How does a small helical protein hold on to a surface that is both greasy and charged? The site considered here, on the endoribonuclease YoeB from Cyanobacteriota, mixes aromatic and aliphatic side chains with acids and lysines. A partner has to cover the nonpolar parts without stranding a charge away from water. Every structure and binding change below is a computer prediction, not an observation.

The target sequence is: MPKGKKRKNKKQPPSSESNQPSSYSLAPVFHEQFKEDLRWWAANNQKIYDKVFDLIEDILDGDPFTGKGHPEPLKYMNYSGVWSRRIDQEHRIVYRVHNQKIHFLQGRYHY

The starting binder, 83 residues long, is: SEEEKIEEAIKESKKDIKELKKLSDEVKDKIDEDELEKFERKLEEAEEILKNIKRDDPDAADELENLIFLMFLIINRLKKRAQ

Structure prediction before any mutation:
Amino acid sequence: MPKGKKRKNKKQPPSSESNQPSSYSLAPVFHEQFKEDLRWWAANNQKIYDKVFDLIEDILDGDPFTGKGHPEPLKYMNYSGVWSRRIDQEHRIVYRVHNQKIHFLQGRYHY
Amino acid sequence: SEEEKIEEAIKESKKDIKELKKLSDEVKDKIDEDELEKFERKLEEAEEILKNIKRDDPDAADELENLIFLMFLIINRLKKRAQ
Repeated sequence: MPKGKKRKNKKQPPSSESNQPSSYSLAPVFHEQFKEDLRWWAANNQKIYDKVFDLIEDILDGDPFTGKGHPEPLKYMNYSGVWSRRIDQEHRIVYRVHNQKIHFLQGRYHY
Repeated sequence: SEEEKIEEAIKESKKDIKELKKLSDEVKDKIDEDELEKFERKLEEAEEILKNIKRDDPDAADELENLIFLMFLIINRLKKRAQ
């Protein structure tokens, strides 16, 4: 069950880019799928939209590797630095911290 | 020039985002509908400028596109308060 999930989080790199800055130093990059997901939530479920917005702010204003929504690294992607935050049982935000930017990749489903 | 239009759009969008965030943080009640319409028009203007620069300057297009989406997020949250 979820016990192994906590042990996989111990490999979190503390500063792969020496970039533990104030929340305002990492610029967001919103990828097309993420924008589609957010526009869909805005039109179809305001409660989830508000939750996703709160998570975006937490990621951007705070430490992208800790905080709300059970931050968790993803090994499934071919890229390093990919993380998720839980929106609810069915949905996740998937994002990547890379080159001093935060790439928001997906905001619907949990693939 | 085209470059001046692009840089001005980026500068305006950053200024608009600052004002929108300030309104979002300070206003606990409904925001004026006329003020929301003003920012929606500014968002539309920025989107039109983005169409014109996406092929020629990808870095500036990327920056403006991200600013536009951030404006959309804040405006949408303020619209909930207006209802």

Each step makes swaps in the binder and is compared with the reference, the best design so far.

Q: On the binder's third helix, Leu73 rests against the target's Phe30, Leu38, Tyr49 and Phe53, while Lys80 touches its Gln46 and pairs with its Asp50. Does Leu73Met+Lys80Arg gain or lose affinity?

A: It is predicted to lose affinity. Arg80 keeps the salt bridge. Met73 reaches the target's Ile56 but gives up side-chain packing with Phe30 and Tyr49, so it may fit less snugly, though either swap could be responsible.

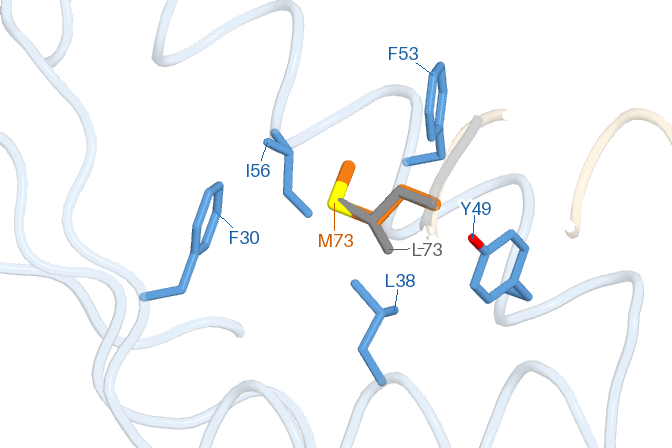
Leu73Met, with the old side chain gray, the new one orange, and the target's Phe30, Leu38, Tyr49, Phe53 and Ile56 blue. Dashes in these pictures mark polar contacts in a single prediction; the description keeps to bonds found in a majority of the models.

Q: Binder Asp34, on the second helix, and Asp59, on the third, have no lasting contact with the target. Is Asp34Lys+Asp59Glu affinity-enhancing, affinity-reducing or neutral?

A: Enhancing, by prediction, and this becomes the reference. Neither new residue touches the target steadily, and binder Arg77 loses its salt bridge to target Glu57. The contacts do not explain the gain.

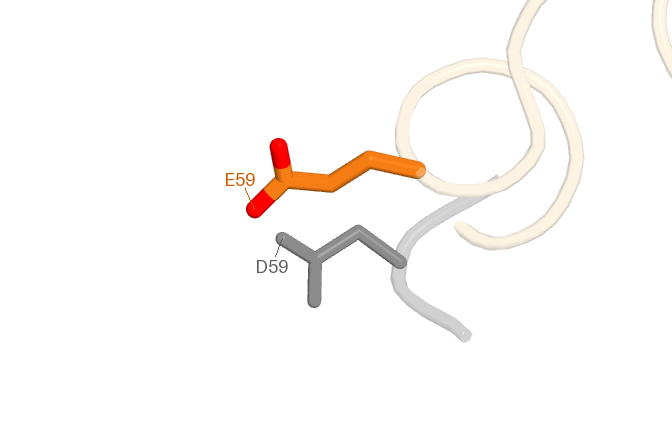
Asp59Glu, with no target residue near enough to draw.

Q: Lys21, on the binder's first helix, lies against target Tyr24 and pairs with target Asp61. Binder Ile74 touches target Phe53. Is Lys21Tyr+Ile74Tyr a stronger or weaker binder than the reference?

A: Neither; it is computed to be about on par, and the reference stays. Tyr74 keeps Phe53 and hydrogen-bonds to the target's Tyr24 and Glu57, but Tyr21 only grazes the surface and cannot form the salt bridge. Gains and losses may cancel.

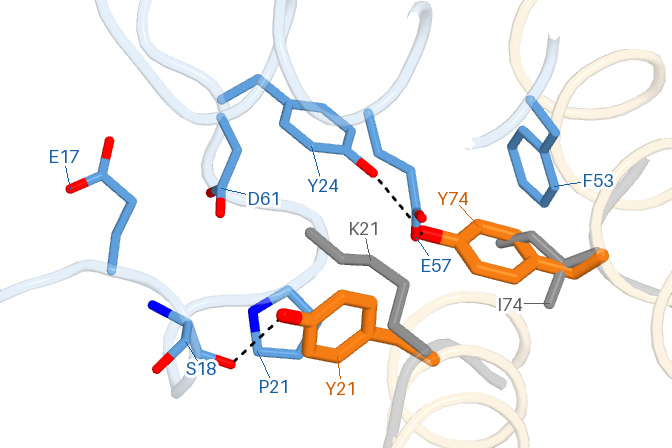
Lys21Tyr+Ile74Tyr, with target residues including Tyr24, Phe53, Glu57 and Asp61.

Q: On the third helix, binder Phe69 nestles among the target's Phe30, Phe34, Lys35 and Leu38, and Leu70 meets its Tyr24 and Phe30. Would Phe69Arg+Leu70Ile be a stronger or weaker candidate?

A: Much weaker, the prediction suggests, with no reliable placement on the target. Arginine would bring a positive charge into a largely nonpolar patch beside target Lys35, a plausible cost, though the swap at 70 may contribute.

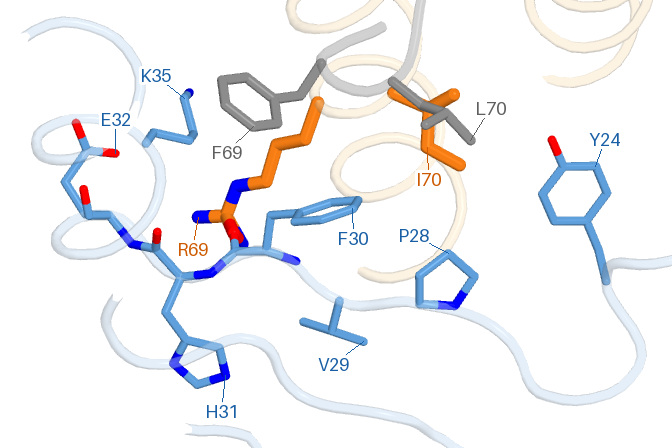
Phe69Arg+Leu70Ile, with target residues including Tyr24, Phe30, Glu32 and Lys35.

Q: Binder Phe69 and Leu73, a helical turn apart, both touch target Leu38. Is Phe69Ile+Leu73Ile, which keeps both positions nonpolar, worth making?

A: Probably not; predicted binding falls sharply, and no convincing complex emerges. Isoleucine branches close to the backbone and lacks the reach of a ring, so shape seems to matter as well as greasiness.

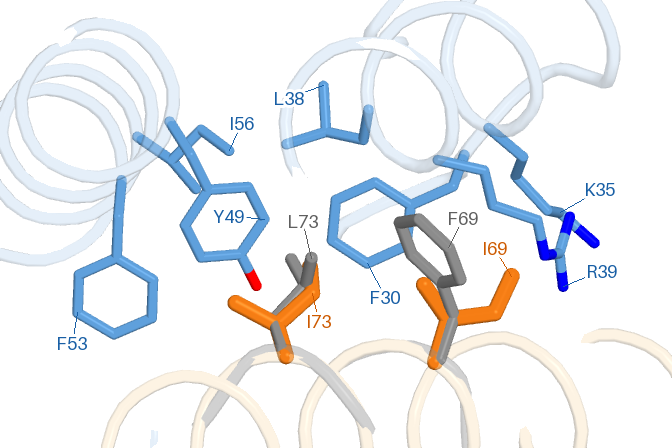
Phe69Ile+Leu73Ile overlaid on the reference pose, with target residues including Phe30, Leu38, Tyr49 and Phe53.

Q: Binder Glu65 pairs with target Lys35 but also sits near the like-charged target Glu32. Binder Phe69 lies against that same lysine. Does Glu65Leu+Phe69Ala gain or lose affinity?

A: It loses heavily in the calculation, and its position on the target is uncertain. The swaps remove a salt bridge and shrink a ring to a methyl group, probably leaving the nonpolar patch poorly covered.

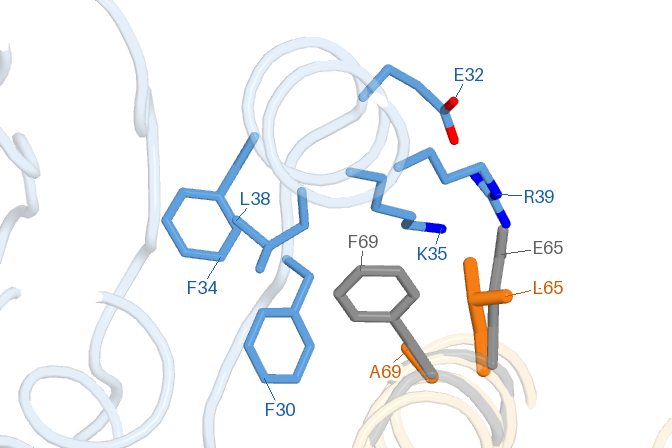
Glu65Leu+Phe69Ala overlaid on the reference pose, with target residues including Phe30, Glu32, Phe34 and Lys35.

Q: Binder Glu65 sits between the target's Glu32 and Lys35, and Asn76, farther along the helix, leans on target Tyr49. How would you classify Glu65Arg+Asn76Met?

A: As strongly affinity-reducing, in the model. Arg65 merely brushes Lys35, Met76 finds no lasting partner, and binder Phe69 slips off target Phe34. Putting a like charge where a salt bridge stood may account for part of the loss.

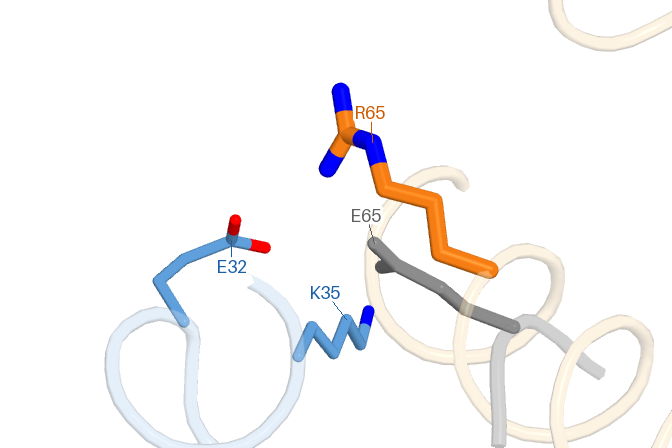
Glu65Arg, with the target's Glu32 and Lys35.

Q: Binder Leu73 touches the target's Leu38, Tyr49 and Phe53, and Asn76 shares Tyr49. Is Leu73Ser+Asn76Tyr stronger or weaker than the reference?

A: Far weaker, as predicted, with no dependable binding arrangement. Small, polar serine probably cannot replace leucine's packing, and tyrosine at 76 either fails to compensate or adds crowding.

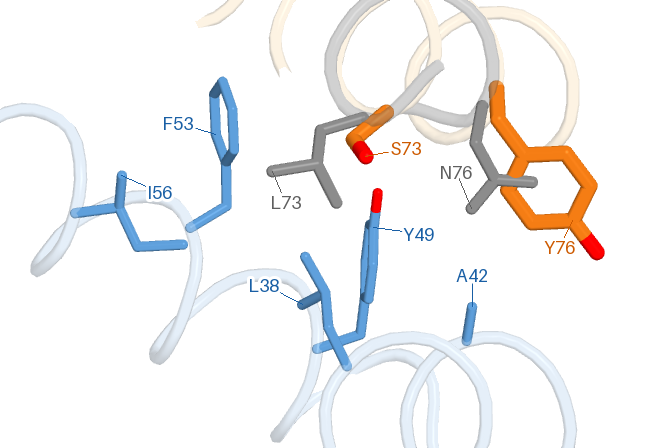
Leu73Ser+Asn76Tyr, with target residues including Leu38, Tyr49 and Phe53.

Q: Binder Phe69 covers the patch around target Phe30, while Arg77 lies on target Phe53 and pairs with target Asp54. Would Phe69Gln+Arg77Ile make a stronger or weaker candidate?

A: A much weaker one, it seems, since the model cannot place it with confidence. A polar amide now stands in for the ring, and a hydrocarbon for the acid's partner. Either mismatch could hurt.

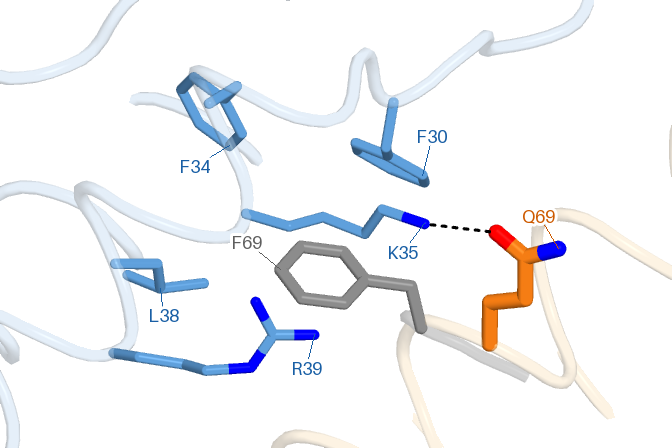
Phe69Gln, with the target's Phe30, Phe34, Lys35, Leu38 and Arg39.

Q: Binder Leu73 and Arg77 both press on target Phe53. Is Leu73Tyr+Arg77Asn worth trying?

A: Probably not; binding is expected to drop steeply, and the docking is uncertain. Tyrosine may be too bulky for leucine's place, and asparagine may be too short to cover Phe53.

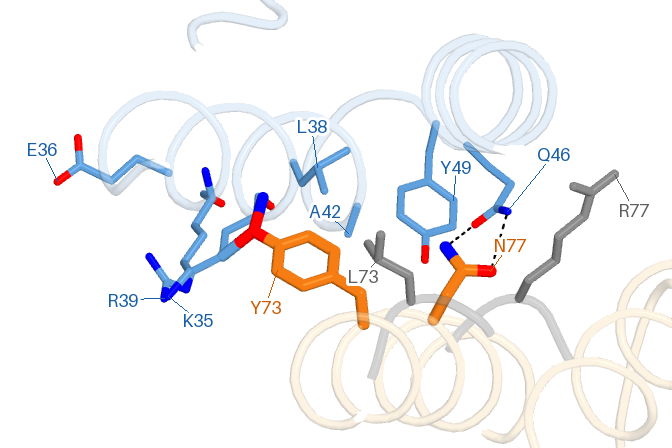
Leu73Tyr+Arg77Asn, with target residues including Lys35, Leu38, Gln46 and Tyr49.

Q: Binder Lys18, on the first helix, just grazes target Gln20. Asn66, on the third, fits against a target strand and hydrogen-bonds to the backbone of its Pro28 and Phe30. Does Lys18Tyr+Asn66Trp gain or lose affinity?

A: The prediction is a large loss, without a trustworthy pose. Asparagine's amide can both donate and accept hydrogen bonds along a strand edge, which bulky tryptophan cannot copy. That makes 66 the likelier cause, though it is not tested alone.

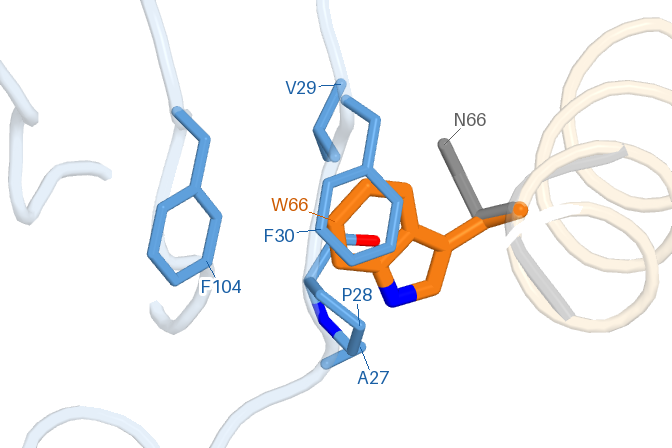
Asn66Trp overlaid on the reference pose, with target residues including Pro28, Val29 and Phe30.

Q: Binder Phe69 touches the target's Phe30, Phe34, Lys35 and Leu38, and Arg77 its Phe53 and Asp54. Is Phe69Tyr+Arg77Gln enhancing, reducing or neutral?

A: Strongly enhancing, by prediction, and both swaps enter the reference. Tyr69 keeps its neighbours except Phe34. Gln77 stays on Phe53 and trades the salt bridge for a hydrogen bond to target Asp50. Binder Leu70 gains target Leu60, while Leu73 leaves target Tyr49. Keeping a ring at 69 and a fairly long polar chain at 77 may let the helix seat better, but the credit cannot be divided.

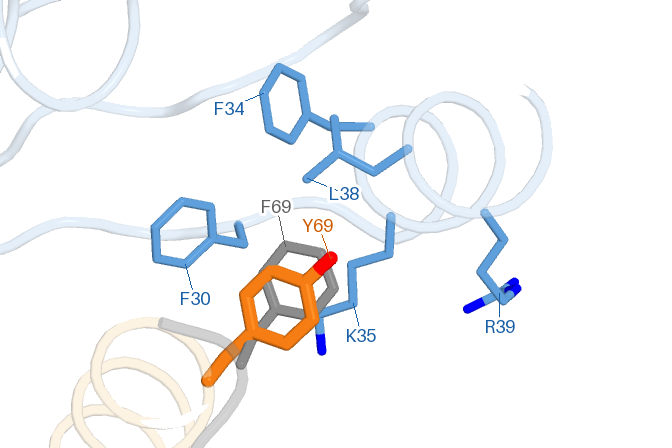
Phe69Tyr, with the target's Phe30, Phe34, Lys35, Leu38 and Arg39.

Q: Ile31 and Arg55 lie in binder loops, without steady target contacts. Is Ile31Val+Arg55Thr stronger or weaker than the reference?

A: Stronger, as computed, so it takes over as the reference. Neither new residue engages the target, but the binder shifts. Its Lys38 now pairs with target Asp61, its Glu35 approaches the like-charged target Glu57, and its Ile17 and Leu70 leave target Tyr24. The effect is presumably indirect.

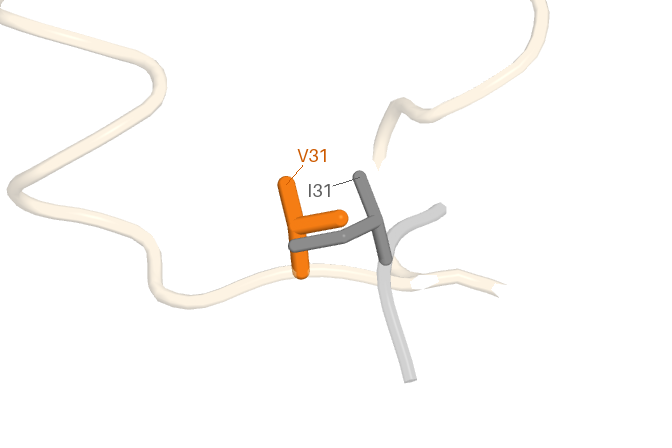
Ile31Val, with no target residue within drawing range.

Q: Binder Lys42, on the second helix, has no regular target partner, and Leu73 now rests on the target's Leu38 and Phe53. Would Lys42Arg+Leu73Lys be a stronger or weaker candidate?

A: Far weaker, it appears, with no credible complex predicted. The swap at 42 is mild, so suspicion falls on burying a charge between nonpolar residues at 73.

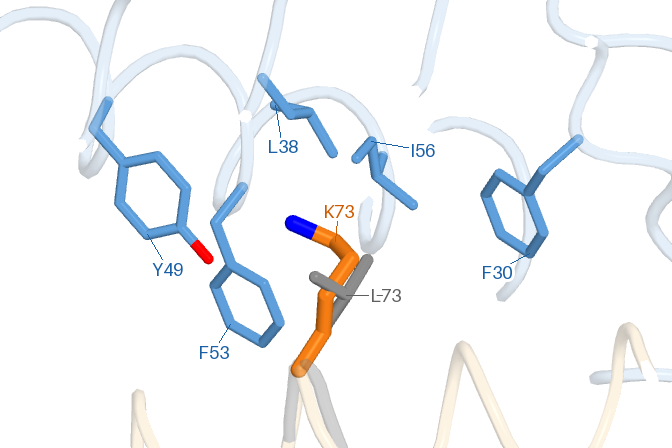
Leu73Lys overlaid on the reference pose, with target residues including Phe30, Leu38 and Phe53.

Q: Binder Tyr69 touches the target's Phe30, Lys35 and Leu38, and Leu70 spans its Phe30 and Leu60. Is Tyr69Phe+Leu70Ile worth it?

A: Probably not; a large fall in binding is predicted. Phe69 regains target Phe34, but Ile70 loses Leu60, and as the binder shifts its Lys38 parts from target Asp61. The missing hydroxyl, the altered branching or both may be to blame.

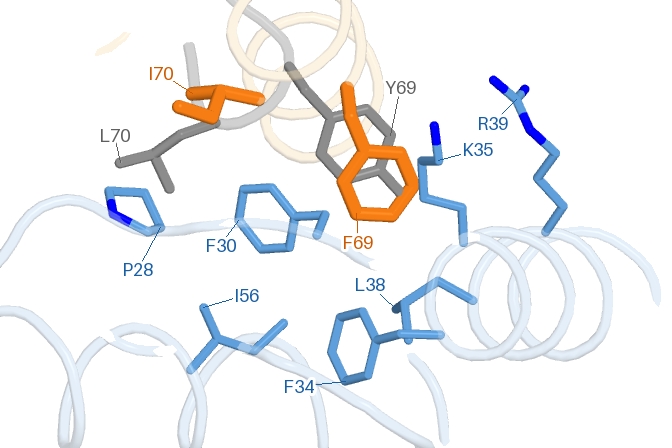
Tyr69Phe+Leu70Ile, with target residues including Phe30, Phe34, Lys35 and Leu38.

Q: Binder Arg41, on the second helix, makes no lasting target contact, while Asn66 hydrogen-bonds to the backbone of target Phe30. Does Arg41Glu+Asn66Ile gain or lose affinity?

A: Modelled affinity drops greatly, and the placement is unreliable. Isoleucine's side chain cannot make that hydrogen bond. As with tryptophan, losing the amide is a plausible cause, although the charge reversal at 41 may also count.

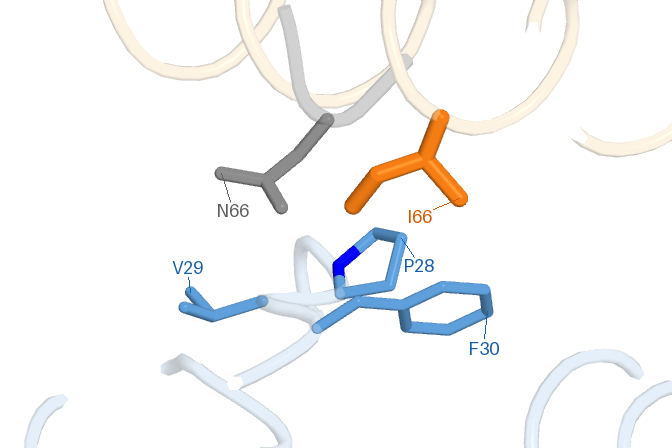
Asn66Ile, with the target's Pro28, Val29 and Phe30.

Q: Binder Tyr69 and Leu73 together cover the target's Phe30, Leu38 and Phe53. How would you classify Tyr69Glu+Leu73Tyr?

A: As strongly affinity-reducing, with no settled pose in the prediction. Glutamate might pair with target Lys35, but it probably covers the nonpolar surface poorly, and tyrosine may again crowd position 73.

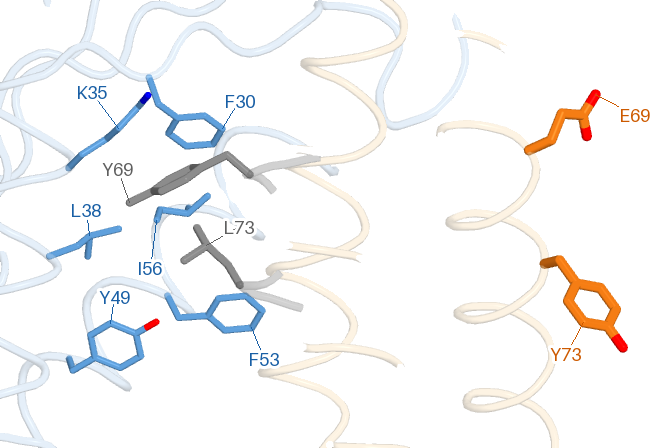
Tyr69Glu+Leu73Tyr overlaid on the reference pose, with target residues including Phe30, Lys35, Leu38 and Phe53.

The best design overall carries Ile31Val+Asp34Lys+Arg55Thr+Asp59Glu+Phe69Tyr+Arg77Gln. It is predicted to bind far better than the start, with a confidently modelled interface.

Its sequence is: SEEEKIEEAIKESKKDIKELKKLSDEVKDKVDEKELEKFERKLEEAEEILKNIKTDDPEAADELENLIYLMFLIINQLKKRAQ

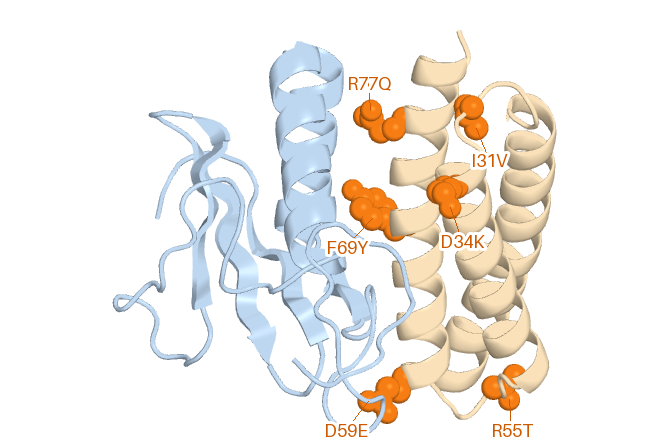
The final complex, with the target pale blue, the binder pale orange and the changed side chains as orange spheres.

So what does this target want? The predictions favor a binder whose third helix carries the interface. They favor asparagine at 66 to hydrogen-bond to the target's strand, an aromatic ring at 69 against target Phe30, Lys35 and Leu38, and leucines at 70 and 73 to reach target Leu60 and Phe53 respectively. Tyrosine at 69 does best, in company with glutamine at 77, which joins packing on target Phe53 to a hydrogen bond with target Asp50. Around this core, the final model pairs binder Lys38, Glu59 and Lys80 with target Asp61, Lys101 and Asp50.

The predictions discourage giving up the ring at 69, putting charge at 69 or 73, reshaping either leucine, or replacing the amide at 66 with a hydrophobic group. Because the swaps come in pairs, each of these preferences is an inference about the position.